# Editing a nanobody against ribosomal protein bL21

A tyrosine sits partway along one strand of our target, its aromatic ring flanked in sequence by a glutamine and a lysine. The target is bL21, a protein of the large ribosomal subunit, from Candidatus Woykebacteria. The binder is a 121-residue nanobody, numbered sequentially rather than by an antibody scheme.

Target sequence: MKYAVIRTGGKQYKVMEGQTLVIEKVDVEKEKPIEFDQVLLLVEDDKAKIGQPILEAKVKAKVIDHIKGEKIDVFKYKAKTGYHRKIGHRQNLTKVQIEKIG

Starting nanobody: QVQLVESGGGLVQAGGSLRLSCTASGYTFRNSLVAWYRQAPGKERELVAAITSRGIPIYADSVKGRFTISRDNTKNTVSLQMDSLKPEDTAVYYCNAIESDPEFPGSLEFWGQGTQVTVSS

The predicted pose of the binder on its target:
């Protein structure tokens, strides 16, 4: 099993080839390629490489879409009362498909 | 609510040992990549060691041979045994857990509050 840990948008993601995931928004047009160069960790079967601070490997992906996240309710169903409070803002997010690691 | 709690930090003389522990509540490490990062004053946070869900340890070159990462899924704990400590190991050490789920947007990433390790000469 091959996967990498990348950092983008201030967050870290564990990614595998062929995976679709949603990340913090990136300024790349829909259907265009994107390359993640902050690769912190690469795991392949029983082998692993760690960045010091980053690896030279790159992760290639394709932007699928830009979406807004759902508003997140604070205190979701804290009790049987059904009360909840909305705090926050919809996040700007980008859906990508991971094409190649390494 | 998820919390990662680090413990085991402190002051130790060079050549000494410390054992850091990271325990999760509200979250199970079983399927997570768990890592230790450290940040010294004026420097960026750096990855020190990680352990995969299958128990494969990974170490930065600067600590290889001196540090040992391990996990105990029954106690929901990841530990970092630090031997032969040097003054340059002085830093705040942070526990980090990462899991991706293709069915949910975003990452499942959690950080602890950090524990201070100070190595005096």
């Amino acid at each position: 099993m091959k996967y990498a840990v990348i950092r983008t948008g201030g967050k870290q993601y564990k990614v595998m080839e062929g995976q679709t995931l949603v990340i913090e928004k990136v300024d790349v047009e829909k259907e265009k390629p994107i390359e993640f160069d902050q690769v912190l960790l690469l795991v392949e079967d029983d082998k692993a490489k760690i960045g010091q601070p980053i690896l030279e490997a790159k992760v290639k992906a394709k932007v699928i879409d830009h979406i807004k996240g759902e508003k997140i309710d604070v205190f979701k169903y804290k009790a049987k009362t059904g009360y909840h409070r909305k705090i926050g803002h919809r996040q700007n997010l980008t859906k990508v498909q991971i094409e190649k690691i390494g | 609510q998820v919390q990662l709690v680090e413990s085991g930090g402190g002051l130790v003389q060079a050549g000494g040992s410390l054992r850091l522990s990271c325990t999760a509540s509200g979250y199970t490490f079983r399927n997570s990549l768990v890592a230790w990062y450290r940040q010294a004053p004026g420097k960026e946070r750096e990855l020190v060691a990680a352990i995969t869900s299958r128990g494969i340890p990974i170490y930065a070159d600067s600590v290889k041979g001196r540090f040992t990462i391990s996990r105990d899924n029954t106690k929901n704990t990841v530990s970092l045994q630090m031997d032969s400590l040097k003054p340059e190991d002085t830093a705040v050490y942070y526990c980090n857990a990462i899991e991706s789920d293709p069915e949910f947007p975003g990452s499942l990433e959690f950080w602890g509050q950090g524990t201070q390790v100070t190595v005096s000469s």

Every structure and outcome here is a model's prediction, plausible but untested by experiment. Each candidate edits the running best, initially the starting nanobody, which the model cannot place on the target with confidence.

## 1. S107->Q

S107, in the binder's CDR3 loop, has no reliable contacts to start from. Is predicted binding better after S107->Q?

Not better; about the same. The longer polar side chain leaves the placement uncertain, and the serine stays.

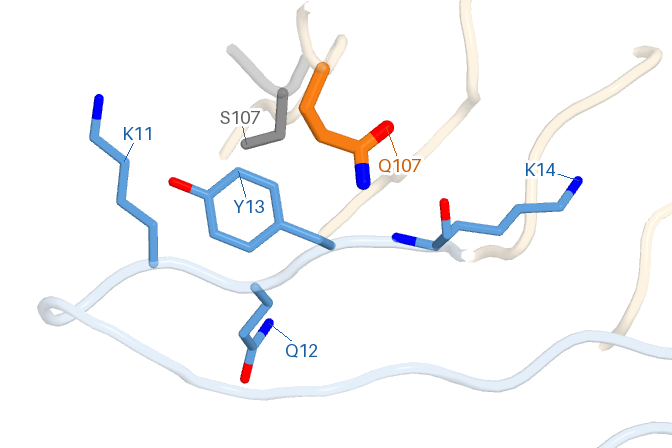
S107->Q near target K11, Q12, Y13 and K14, with the old side chain gray, the new one orange and target residues blue. Dashes in these pictures mark polar contacts in a single prediction; the text follows the consensus of the predictions, so the two can differ.

## 2. I98->E

I98, also in CDR3, has no known partners. Is the I98->E variant predicted to bind worse than the running best?

Yes, worse. Neither version docks convincingly, so any cost of trading a hydrophobic side chain for a charge is conjecture.

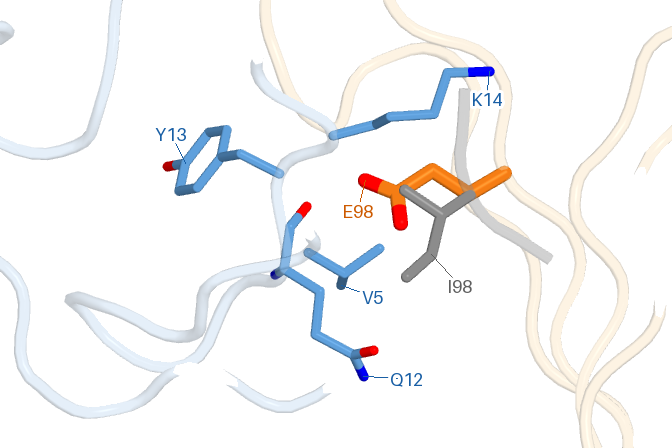
I98->E with target V5, Q12, Y13 and K14.

## 3. N96->G

N96 sits at the base of CDR3, its contacts unresolved. What verdict would you give N96->G for binding the target?

Unfavourable; predicted binding goes down. Glycine removes an amide and loosens the backbone, but without a trustworthy complex we cannot tell which matters.

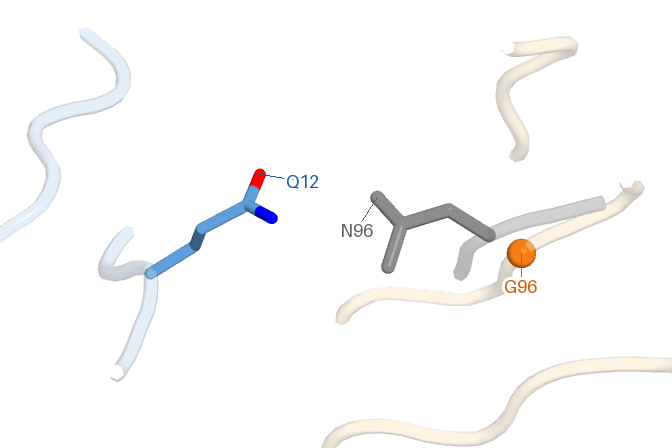
N96->G with target Q12.

## 4. S107->F

Weaker or stronger: the binder with S107->F, an aromatic ring replacing that still unplaced CDR3 serine?

Weaker, the model predicts. The docking remains uncertain, so no contact explains the drop.

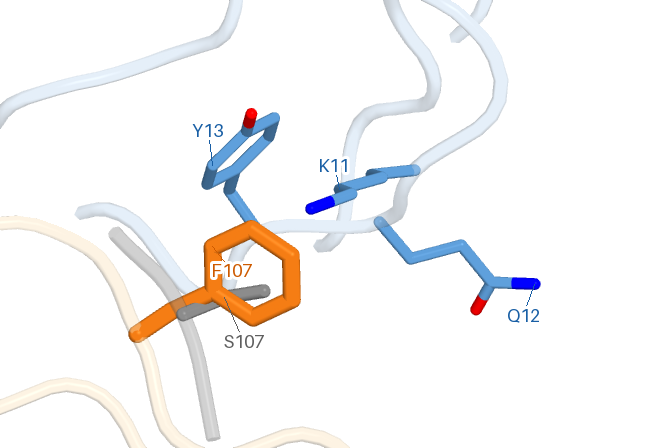
S107->F with target K11, Q12 and Y13.

## 5. I98->L + E109->D

Neither of these CDR3 residues has an established partner. Is predicted binding better after I98->L + E109->D?

Better, yes, and a well-defined complex appears. L98 rests against target V5, Q12, Y13 and K14, while D109 hydrogen bonds to the backbone of target Q12. Hydrophobic packing beside a polar anchor plausibly holds CDR3 on this strand, though neither edit can claim the credit alone. Both carry forward.

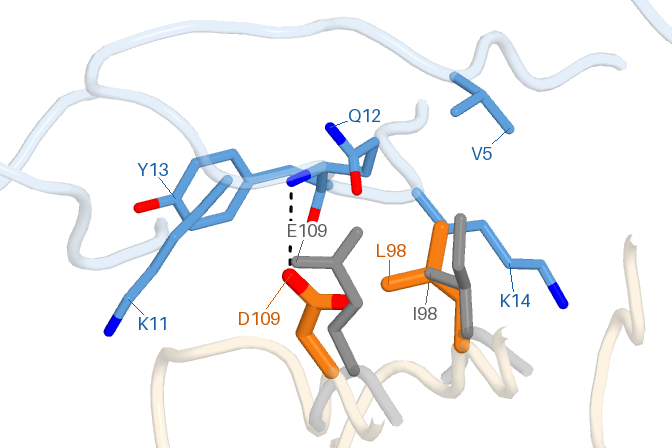
I98->L + E109->D with target V5, K11, Q12, Y13 and K14.

## 6. S100->G

In CDR3, S100 now hydrogen bonds to the backbone of target K14. Is the S100->G variant expected to bind worse than the running best?

Yes, worse, and the placement becomes unreliable again. Glycine has no hydroxyl and adds flexibility, either of which could loosen the loop's hold.

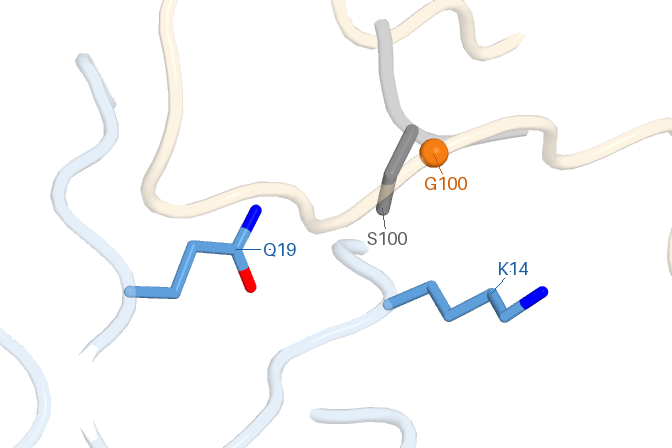
S100->G, with the variant laid onto the earlier design's pose beside target K14 and Q19.

## 7. N96->D + S100->P

In CDR3, N96 grazes target Q12, and S100 bonds to the target K14 backbone. What verdict would you give N96->D + S100->P?

Unfavourable; computed binding goes down, and the model no longer settles on a complex. Aspartate adds a charge, while proline removes a hydroxyl and constrains the backbone. Either could be responsible.

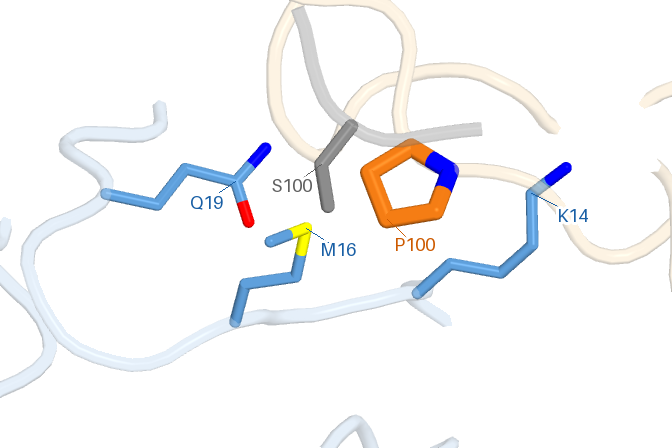
The S100->P edit with target K14, M16 and Q19.

## 8. I56->W

I56, in CDR2, leans on D46 in a target loop. Weaker or stronger: the binder with I56->W?

Neither, by prediction. W56 still meets D46, but the nanobody shifts. Binder D109 gains packing with target Q12, and binder F110 with target Y83, while framework D61 loses its hydrogen bonds and packing with target Q52. These changes may cancel out, and isoleucine stays.

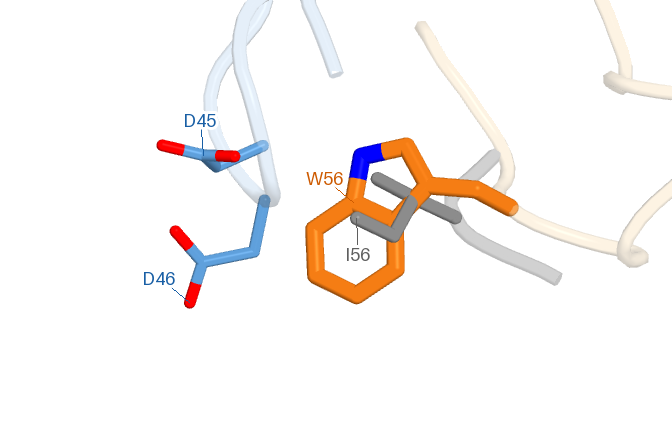
I56->W with target D45 and D46.

## 9. A50->M + S107->M

CDR2's A50 only brushes target L41, while CDR3's S107 lies against target Y13. Is predicted binding better after A50->M + S107->M?

No, it's far worse, with no dependable docking. Methionine may crowd a spot where a small residue fits, but we cannot say at which position.

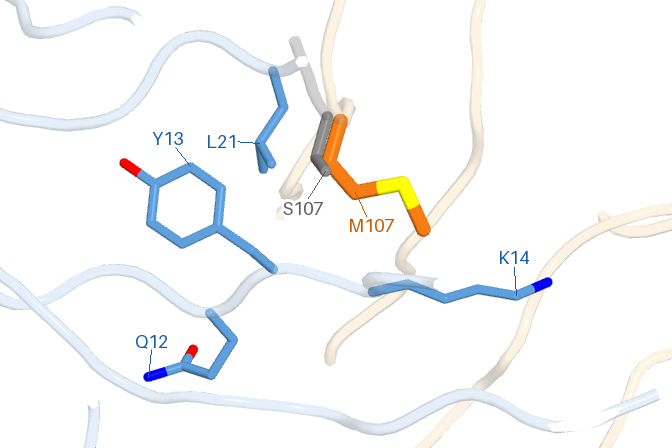
The S107->M edit, with the variant laid onto the earlier design's pose beside target Q12, Y13, K14 and L21.

## 10. L98->G

CDR3's L98 touches target V5, Q12, Y13 and K14. Is the L98->G variant predicted to bind worse than the running best?

Yes, far worse, and the model loses confidence in the complex. Removing the side chain probably leaves a hollow in the interface. Together with the earlier glutamate result, this suggests the position needs hydrophobic bulk.

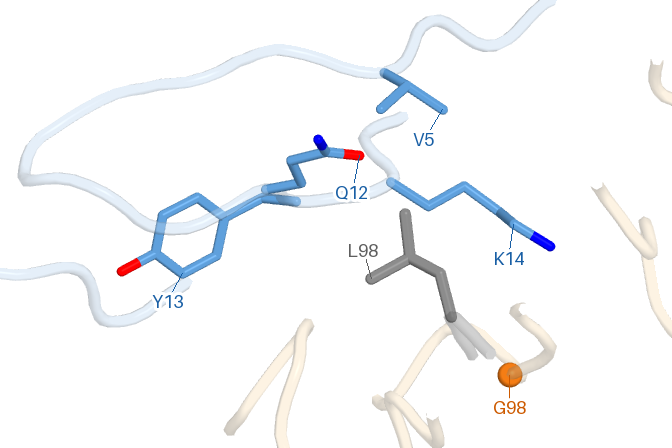
L98->G with target V5, Q12, Y13 and K14.

## 11. R54->D + D109->E

CDR2's R54 has no consistent partner, and CDR3's D109 bonds to the target Q12 backbone. What verdict would you give R54->D + D109->E?

Neutral; predicted binding is flat. D54 finds no steady partner either. E109 keeps the backbone bond and adds further hydrogen bonding and packing with Q12, while binder L98 loses touch with target K14. Either acid seems workable at 109, but neither edit is kept.

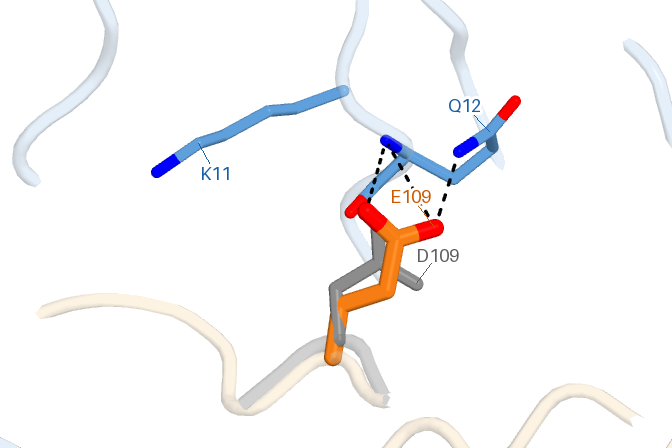
D109->E with target K11 and Q12, the old binder laid onto the new pose.

## 12. L33->W

L33, in CDR1, sits against target L41. Weaker or stronger: the binder with L33->W?

Weaker in the model, which can no longer place it securely. Two leucines make a natural hydrophobic pairing, and tryptophan's rigid rings may be too large for the space.

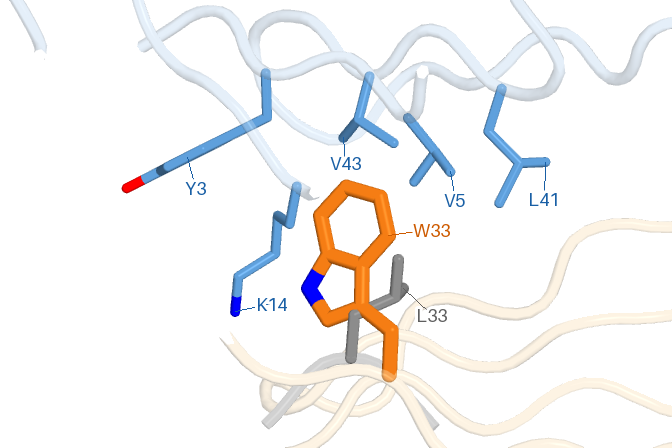
L33->W with target Y3, V5, K14, L41 and V43.

## 13. D109->Y

CDR3's D109 holds its hydrogen bond to the target Q12 backbone. Is predicted binding better after D109->Y?

No, it's worse, and the docking turns uncertain. Since aspartate and glutamate both make that bond, a bulky phenol is probably a poor substitute for their carboxylate.

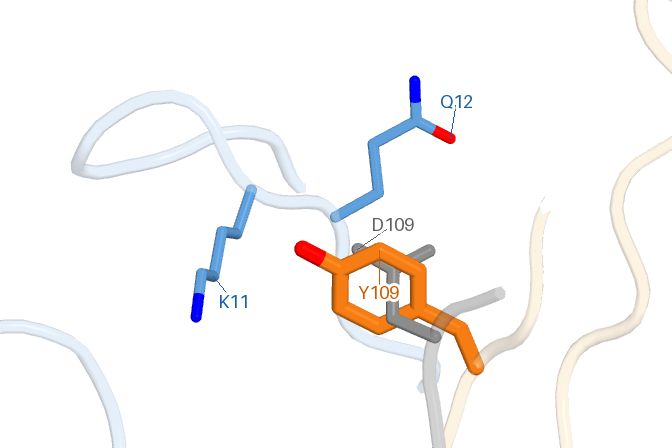
D109->Y with target K11 and Q12.

## 14. I56->L

CDR2's I56 rests on target D46. Is the I56->L variant expected to bind worse than the running best?

No, it's better. L56 keeps D46 and also reaches target K47. Leucine branches farther from the backbone than isoleucine, which may let it lie against the nonpolar parts of both charged residues without tryptophan's bulk. The edit carries forward.

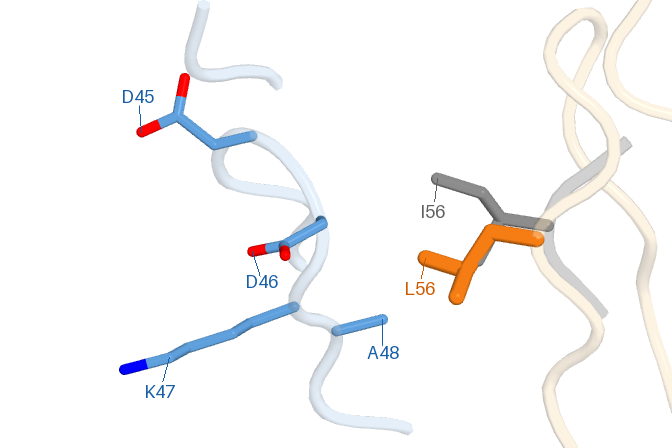
I56->L with target D45, D46, K47 and A48.

## 15. P105->M

CDR3's P105 makes only glancing contact with target T20, L21 and V22. What verdict would you give P105->M?

Favourable; predicted binding goes up. M105 settles against target T20, V22 and K95, and its backbone hydrogen bonds to that of V22. Methionine offers a flexible hydrophobic side chain and the backbone NH that proline lacks, and both may help it engage this strand. It joins the running best.

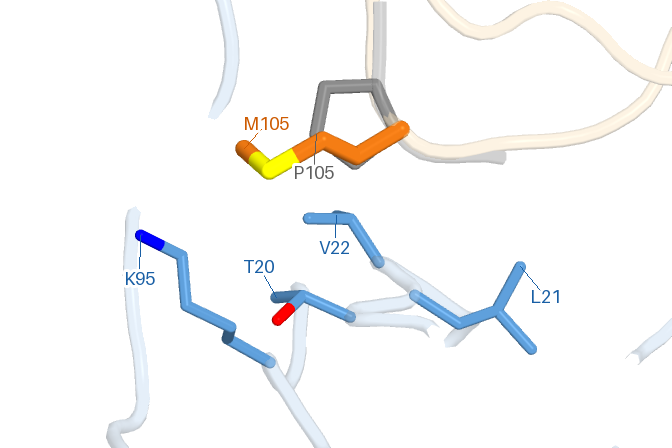
P105->M with target T20, L21, V22 and K95.

## 16. R54->S

CDR2's R54 still makes no lasting contact with the target. Weaker or stronger: the binder with R54->S?

Neither; the predictions are comparable. Serine finds no regular partner, as with aspartate earlier, so this position probably lies outside the interface. Arginine stays.

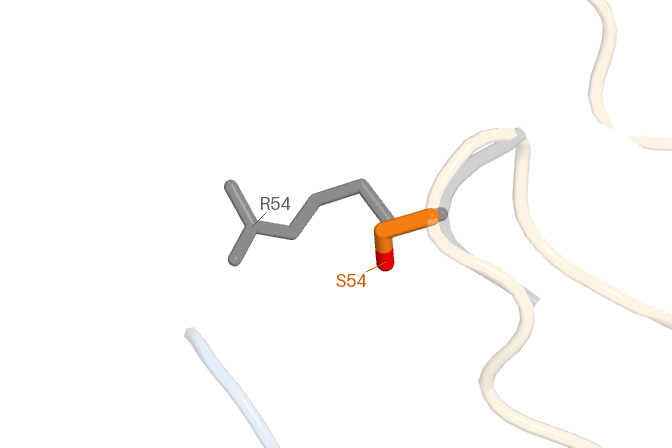
R54->S, with no target residue close enough to be drawn.

## 17. T52->W

T52, in CDR2, nestles against target V43. Is predicted binding better after T52->W?

No, it's far worse. W52 meets target M1, Y3, K14 and M16 instead, and the nanobody shifts. Binder L33 loses target L41, L56 loses target K47, and D61 loses a hydrogen bond to target Q52. The ring apparently finds room only at the expense of the surrounding fit.

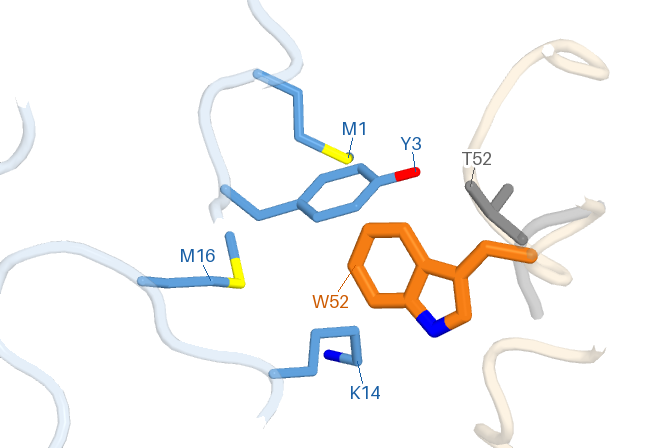
T52->W with target M1, Y3, K14 and M16, the old binder laid onto the new pose.

## 18. L56->R + L98->I

CDR2's L56 touches target D46 and K47, and CDR3's L98 covers target V5, Q12, Y13 and K14. Is the L56->R + L98->I variant predicted to bind worse than the running best?

Yes, worse. R56 keeps D46 and hydrogen bonds to the backbones of target E44, D45 and K47, while I98 retains its neighbours except Y13. Binder L33 gains target Y3, but T52 loses target V43 and D61 loses a hydrogen bond to target Q52. The gains evidently fail to offset the losses, though the blame cannot be assigned to either edit.

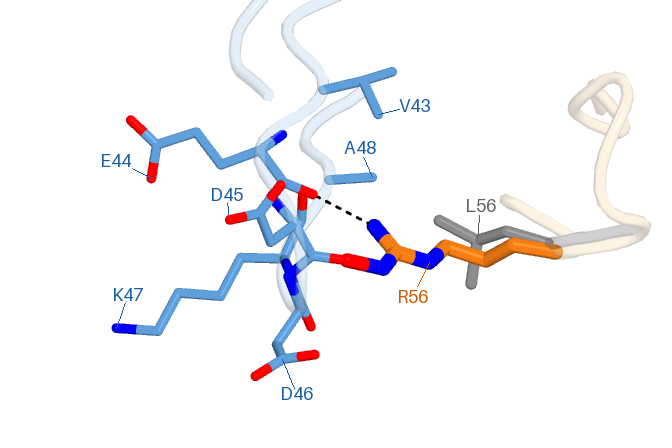
The L56->R edit with target V43, E44, D45, D46, K47 and A48.

## What this target wants

The overall best is candidate 15, carrying I56->L + I98->L + P105->M + E109->D. It has a confidently modelled interface and is predicted to bind far better than the start.

Final nanobody: QVQLVESGGGLVQAGGSLRLSCTASGYTFRNSLVAWYRQAPGKERELVAAITSRGLPIYADSVKGRFTISRDNTKNTVSLQMDSLKPEDTAVYYCNALESDPEFMGSLDFWGQGTQVTVSS

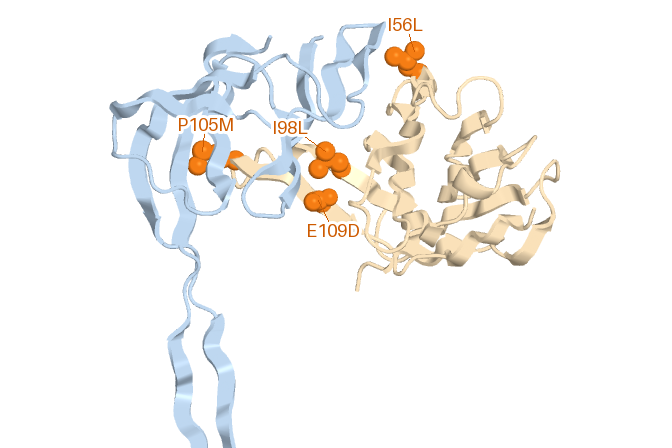
The final complex, with the target pale blue, the binder pale orange and side chains that differ from the start as orange spheres.

The predictions favor a CDR3 fitted along the target's Q12, Y13 and K14. That means leucine at binder position 98, which also reaches target V5, and an acid at 109 to bond with Q12. Binder Y37 and N96 also hydrogen bond to Q12 in the final model, while the small S107 touches Y13 and bonds to the K14 backbone. Methionine at 105 adds packing and a backbone bond at target V22.

Elsewhere they favor modestly sized side chains: binder L33 on target L41, T52 on target V43, and L56 on target D46 and K47. Binder L47 and I58 meet target I50, and D61 bonds to target Q52, though these positions go untested. Position 54 appears tolerant.

The predictions argue against large aromatics at binder positions 33, 52, 107 and 109, glycine at 96, 98 or 100, and glutamate at 98. New contacts are expected to help most when they leave the existing fit intact.